# Substitutions in an antibody Fv against a DUF924 protein

The target was a DUF924 family protein from Burkholderiales.

Target sequence: MTRTEIEGALGSDVLDYWFADVDDSTQLGPQHPAFLRWNAKQPEVDSYIRERYSGLYGELQQLLQDGWQPGAVRDRLGAILVLDQFPRHMFRGLPKMYATDELARVLTLGTLETSVHRELPLAYAMFLYTPLMHSERVEDQQQMLALFGELRDAAKVKSPHNLQFFEMSYGYARRHLEIVERFGRFPHRNAVLGRTTTESEAVFLTEPNSSF

Starting Fv, numbered sequentially along each chain: VH: DVQLQESGPSLVKPSQTLSLTCSVTGDSINIGFGSWIRKFPGNRLEYMGYVLGDRFIFYNPSLKSRISITRDTSKNQYYLDLNSVTTEDTATYYCANNGLKYWGQGTLVTVSA VL: DIVLTQSPATLSVTPGNSVSLSCRASQSVDKYLHWYQQKSHESPRLLIKYAKTLLSGIPSRFSGSGSGTDFTLSINSVETEDFGMYFCQQANAFNWTFGGGTKLEIK

All structures and binding outcomes here came from computed models of the complex, not from measurements.

## Light-chain Y32L

Predicted affinity following light-chain Y32L turned out far lower. This CDR-L1 tyrosine had rested against target Q31 and H32, and with leucine the Fv could not be placed reliably. A flat ring probably suited those planar, polar side chains better than a branched aliphatic group.

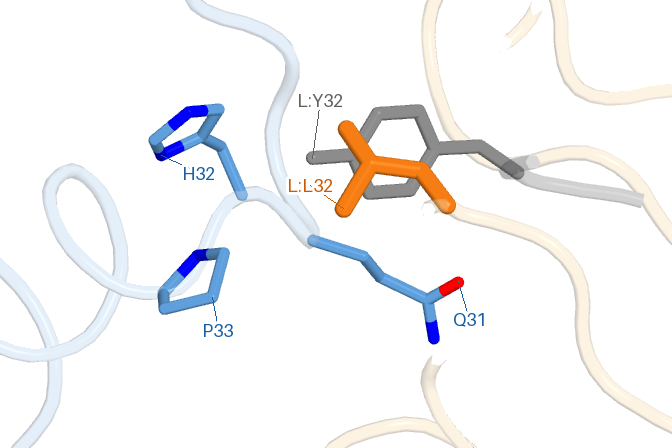
Light-chain Y32L, with the old side chain in gray, the new one in orange and target Q31, H32 and P33 in blue. Here and below, any dashes link polar atoms that lie close in one sampled model; the text follows the consensus of the predictions, so the two can differ.

## Light-chain F94W

If tested, light-chain F94W would be expected to come out level with the incumbent. Tryptophan preserved this CDR-L3 position's contacts with target G29, P30, F35, Q164, F165 and M168, and added a hydrogen bond to the target's L28 backbone. The site apparently accepted either aromatic, but the extra bond brought no clear benefit, so phenylalanine stayed.

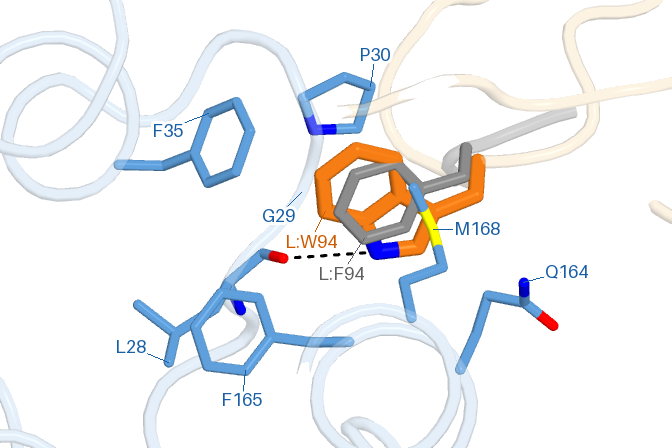
Light-chain F94W among target L28, G29, P30, F35, Q164, F165 and M168.

## Heavy-chain F56T

Introducing heavy-chain F56T left predicted affinity essentially unchanged. Threonine gave up this CDR-H2 position's packing against target F35, N39 and M168, and heavy-chain D54 lost its backbone hydrogen bond to target R175. Heavy-chain R71 also no longer sat near target K41, so reduced charge repulsion may have offset those losses. The incumbent remained.

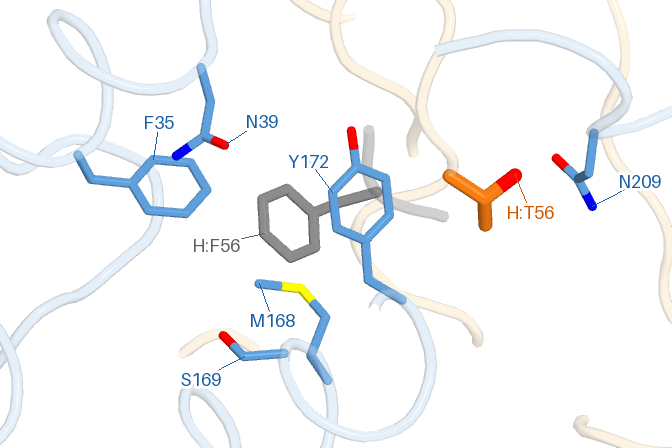
Heavy-chain F56T with target F35, N39 and M168.

## Heavy-chain D54P/R55K

The modelled interface after heavy-chain D54P/R55K was plausibly more stable, and this variant became the incumbent. In CDR-H2, proline gave up the aspartate's salt bridge to target K41 but lay against target Y172 as well as F212. Lysine touched target S169 and Y172, where arginine had touched N39 and Y172. Nearby, heavy-chain F56 gained contact with target F165.

Proline may have stiffened the loop while offering the target's rings a nonpolar surface, although neither substitution was tried alone.

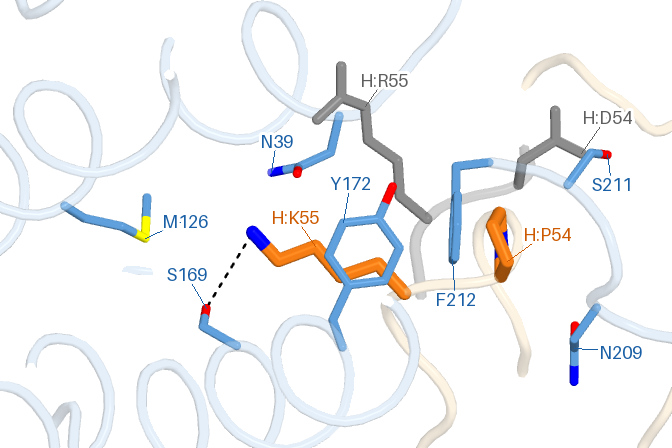
Heavy-chain D54P/R55K with target N39, S169, Y172 and F212.

## Heavy-chain F56P and light-chain A93S

For the variant combining heavy-chain F56P and light-chain A93S, predicted binding strength shrank sharply. The phenylalanine had covered target F35, N39, F165 and M168, while the CDR-L3 alanine had touched target Q27. No dependable binding arrangement emerged, and both substitutions were dropped. A second proline might have distorted CDR-H2, but its effect could not be separated from the serine's.

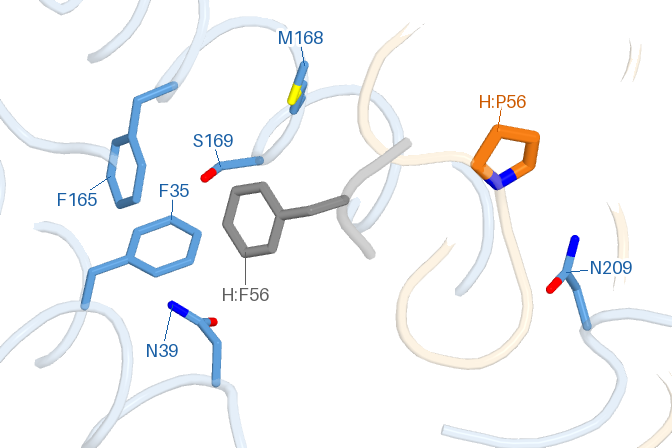
Heavy-chain F56P, laid onto the earlier design's pose, with target F35, N39, F165 and M168.

## Heavy-chain F58Y

Computed affinity following heavy-chain F58Y turned out lower, so phenylalanine stayed. This CDR-H2 ring had contacted target Q164 and M168, whereas tyrosine retained only M168. The added hydroxyl may have been awkward to accommodate there.

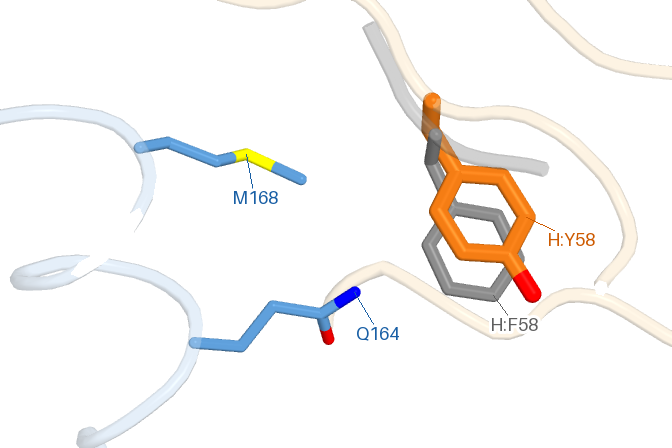
Heavy-chain F58Y beside target Q164 and M168.

## Heavy-chain Y50R

In a test, heavy-chain Y50R would be expected to fall far behind the incumbent. The CDR-H2 tyrosine had leaned on target P30, and the arginine variant gave no convincing complex. Aromatic faces pair well with proline rings, an interaction that a flexible, charged side chain probably could not replace.

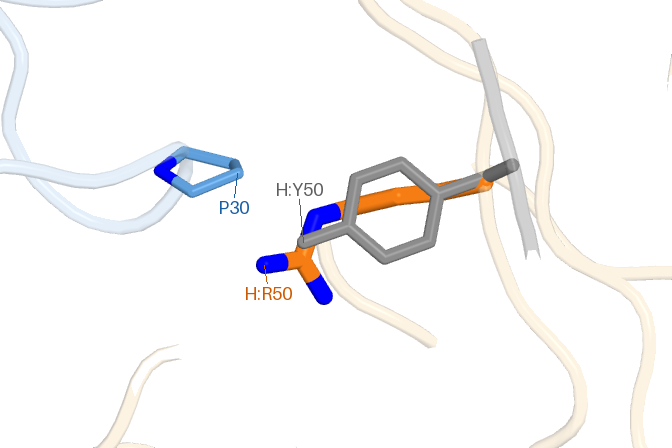
Heavy-chain Y50R beside target P30.

## Heavy-chain F56M

Introducing heavy-chain F56M greatly decreased predicted affinity. With the ring gone from target F35, N39, F165 and M168, the Fv's placement became uncertain. A simple need for an aromatic could not explain this, since threonine had been tolerated earlier. The position may have grown more demanding after heavy-chain D54P/R55K, and it remained phenylalanine.

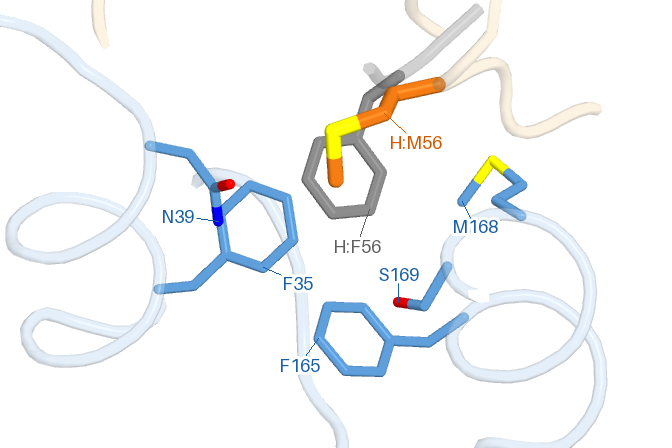
Heavy-chain F56M with target F35, N39, F165 and M168.

## Light-chain F94L

The modelled interface after light-chain F94L was plausibly much less stable. Leucine touched only target Q27, abandoning the broad patch around P30, F35 and F165. The Fv shifted, and heavy-chain F58 lost target Q164 and M168. Given the tolerance for tryptophan, this suggested that a large aromatic helped hold the orientation. Leucine was not kept.

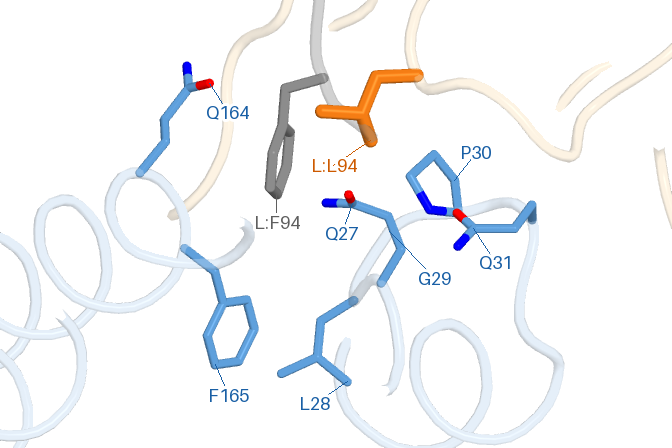
Light-chain F94L with target Q27, P30, Q164 and F165.

## Light-chain A93K

For the light-chain A93K variant, predicted binding strength shrank, and the incumbent stood. Alanine had touched target Q27, but lysine found no lasting partner. The Fv moved, gaining a salt bridge from heavy-chain D27 to target K41 while light-chain F94 lost target G29 and F35. The new charge pair apparently did not make up for the disturbed packing.

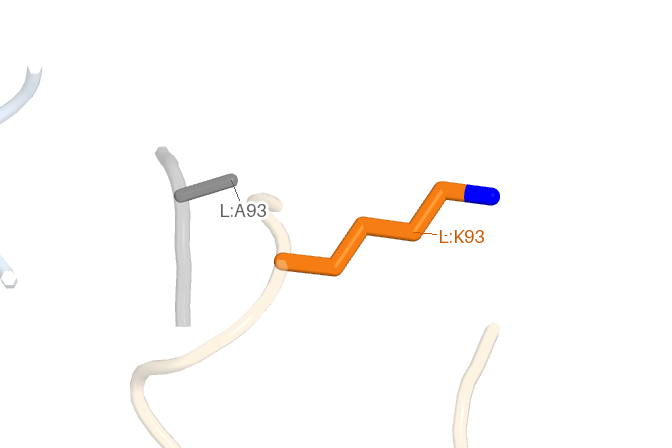
Light-chain A93K, with the old binder laid onto the new pose and no target residue close enough to draw.

## Heavy-chain L52S/K55F/F58N and light-chain F94W

Predicted affinity following heavy-chain L52S/K55F/F58N with light-chain F94W turned out far lower, and the set was discarded. In CDR-H2, L52 had contacted target F35 and A40, K55 had met target S169 and Y172, and F58 had met target Q164 and M168. The variant had no well-defined bound position. Light-chain F94W had been neutral earlier, so the heavy-chain changes, two of which made hydrophobic residues polar, seemed the likelier cause.

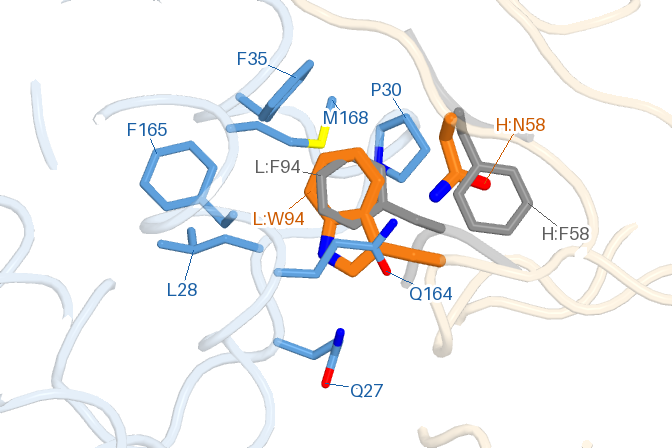
Light-chain F94W and heavy-chain F58N with target P30, F35, Q164, F165 and M168.

## Heavy-chain G32D

If tested, heavy-chain G32D would be expected to come out ahead of the incumbent, and it was carried forward. Neither glycine nor aspartate consistently touched the target from this CDR-H1 position. However, neighbouring heavy-chain I31 gained packing and a backbone-to-backbone hydrogen bond with target K41, and light-chain Y32 regained target H32.

Some contacts disappeared, including that between heavy-chain F58 and target M168. The benefit was probably indirect, perhaps because replacing a flexible glycine settled the loop.

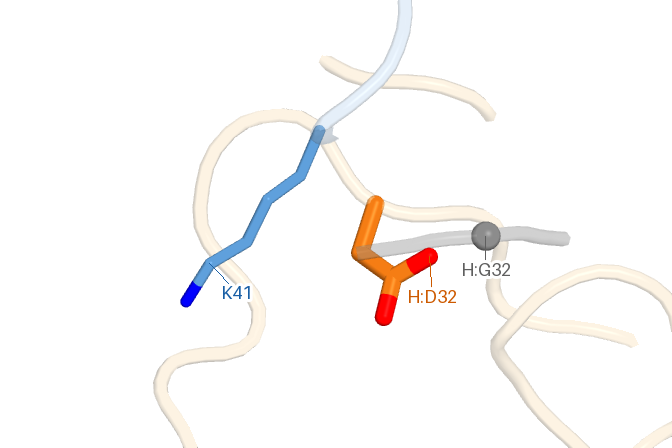
Heavy-chain G32D with target K41.

## Light-chain W96F

Introducing light-chain W96F decreased predicted affinity, leaving the incumbent in place. The CDR-L3 tryptophan had spanned target P30 and Q31, while the smaller ring reached only P30. Light-chain Y50 also lost its hydrogen bond to target Q31, and heavy-chain F33 lost target L36, suggesting a looser local fit.

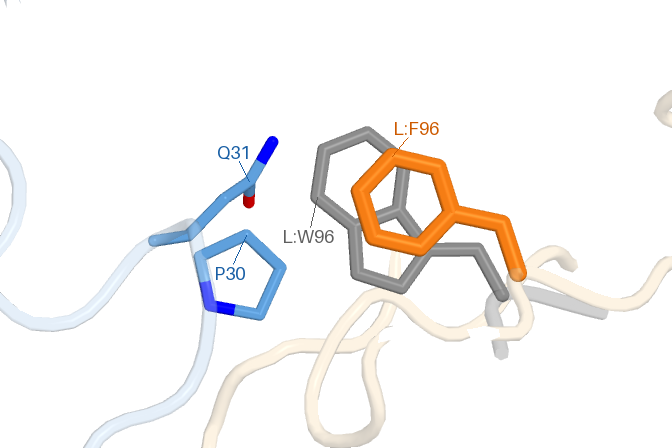
Light-chain W96F beside target P30 and Q31.

## Heavy-chain L52V and light-chain N92Y/A93V/W96F

The modelled interface after heavy-chain L52V with light-chain N92Y/A93V/W96F was plausibly more stable, and all four were kept. Heavy-chain V52 preserved leucine's contacts with target F35, N39 and A40. In CDR-L3, Y92 settled against target Q27, which asparagine had only grazed. Light-chain V93 remained peripheral, and F96 again reached only target P30.

Heavy-chain N30 and D32 now hydrogen-bonded to the backbone of target K41, taking over from I31. These gains may have outweighed the cost of W96F, but no single substitution could be credited.

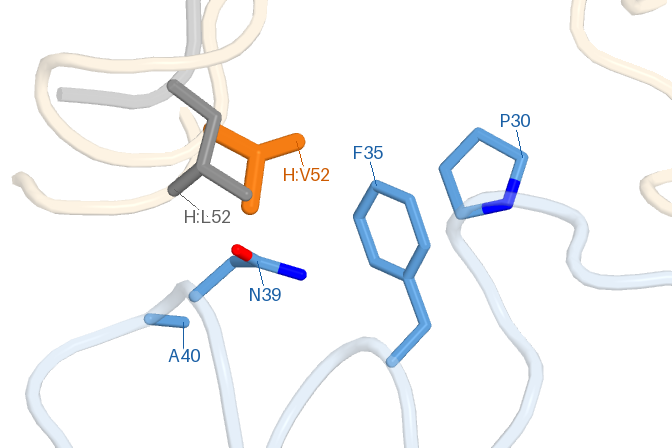
Heavy-chain L52V with target P30, F35, N39 and A40.

## Light-chain Y32F/F96M

For the light-chain Y32F/F96M variant, predicted binding strength held roughly steady. Phenylalanine still lay against target Q31 and H32, and methionine maintained contact with target P30, although light-chain Y50 lost a hydrogen bond to Q31. The ring at position 32 therefore seemed to matter more than its hydroxyl. The pair was not adopted.

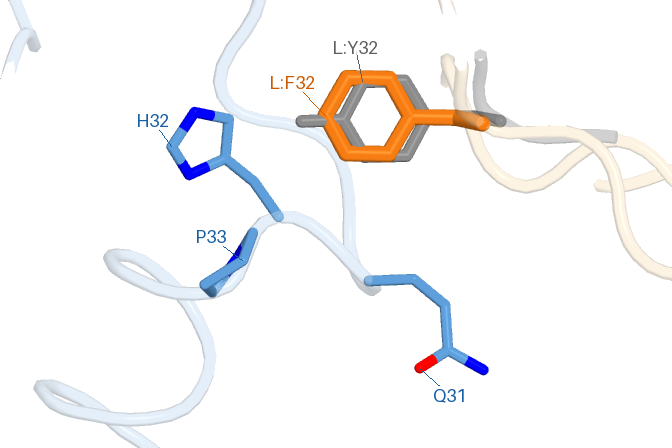
Light-chain Y32F with target Q31, H32 and P33.

## The final design

The best design combined heavy-chain G32D/L52V/D54P/R55K with light-chain N92Y/A93V/W96F. It was predicted to bind far better than the starting Fv, through a confidently modelled interface.

Final sequence: VH: DVQLQESGPSLVKPSQTLSLTCSVTGDSINIDFGSWIRKFPGNRLEYMGYVVGPKFIFYNPSLKSRISITRDTSKNQYYLDLNSVTTEDTATYYCANNGLKYWGQGTLVTVSA VL: DIVLTQSPATLSVTPGNSVSLSCRASQSVDKYLHWYQQKSHESPRLLIKYAKTLLSGIPSRFSGSGSGTDFTLSINSVETEDFGMYFCQQAYVFNFTFGGGTKLEIK

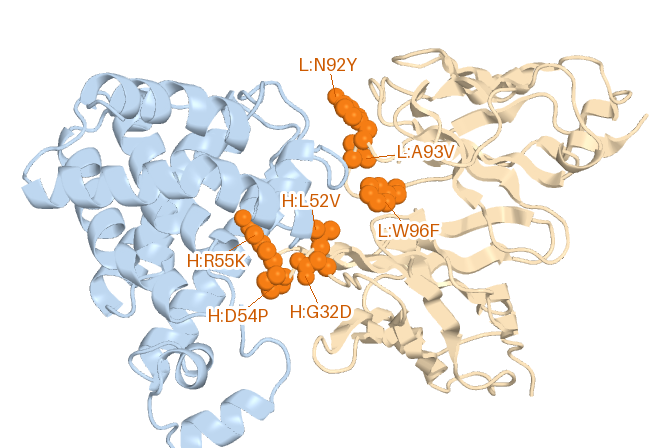
The whole final complex, with the target in pale blue, the binder in pale orange and side chains that differ from the start as orange spheres.

## What this target wants from a binder

The predictions favored aromatic rings around the target's P30–H32 stretch and its F35/F165/M168 patch. That meant phenylalanine or tryptophan at light-chain 94, tyrosine or phenylalanine at light-chain 32, heavy-chain Y50 and, in the remodelled CDR-H2, F56. Light-chain 96 could meet target P30 with several hydrophobic side chains, although shrinking its tryptophan alone was unfavorable.

Around this core, the favored combination placed heavy-chain V52 against target F35, N39 and A40, heavy-chain P54 and K55 against target Y172, and light-chain Y92 against target Q27. Polar residues supplied hydrogen bonds, from heavy-chain N30 and D32 to the target's K41 backbone and from light-chain Y50 to target Q31.

The models disfavored leucine at light-chain 32 or 94, long positive side chains at heavy-chain 50 or light-chain 93, methionine at heavy-chain 56 and tyrosine at heavy-chain 58. An extra hydrogen bond or salt bridge did not by itself ensure better predicted binding, especially when aromatic packing was disturbed.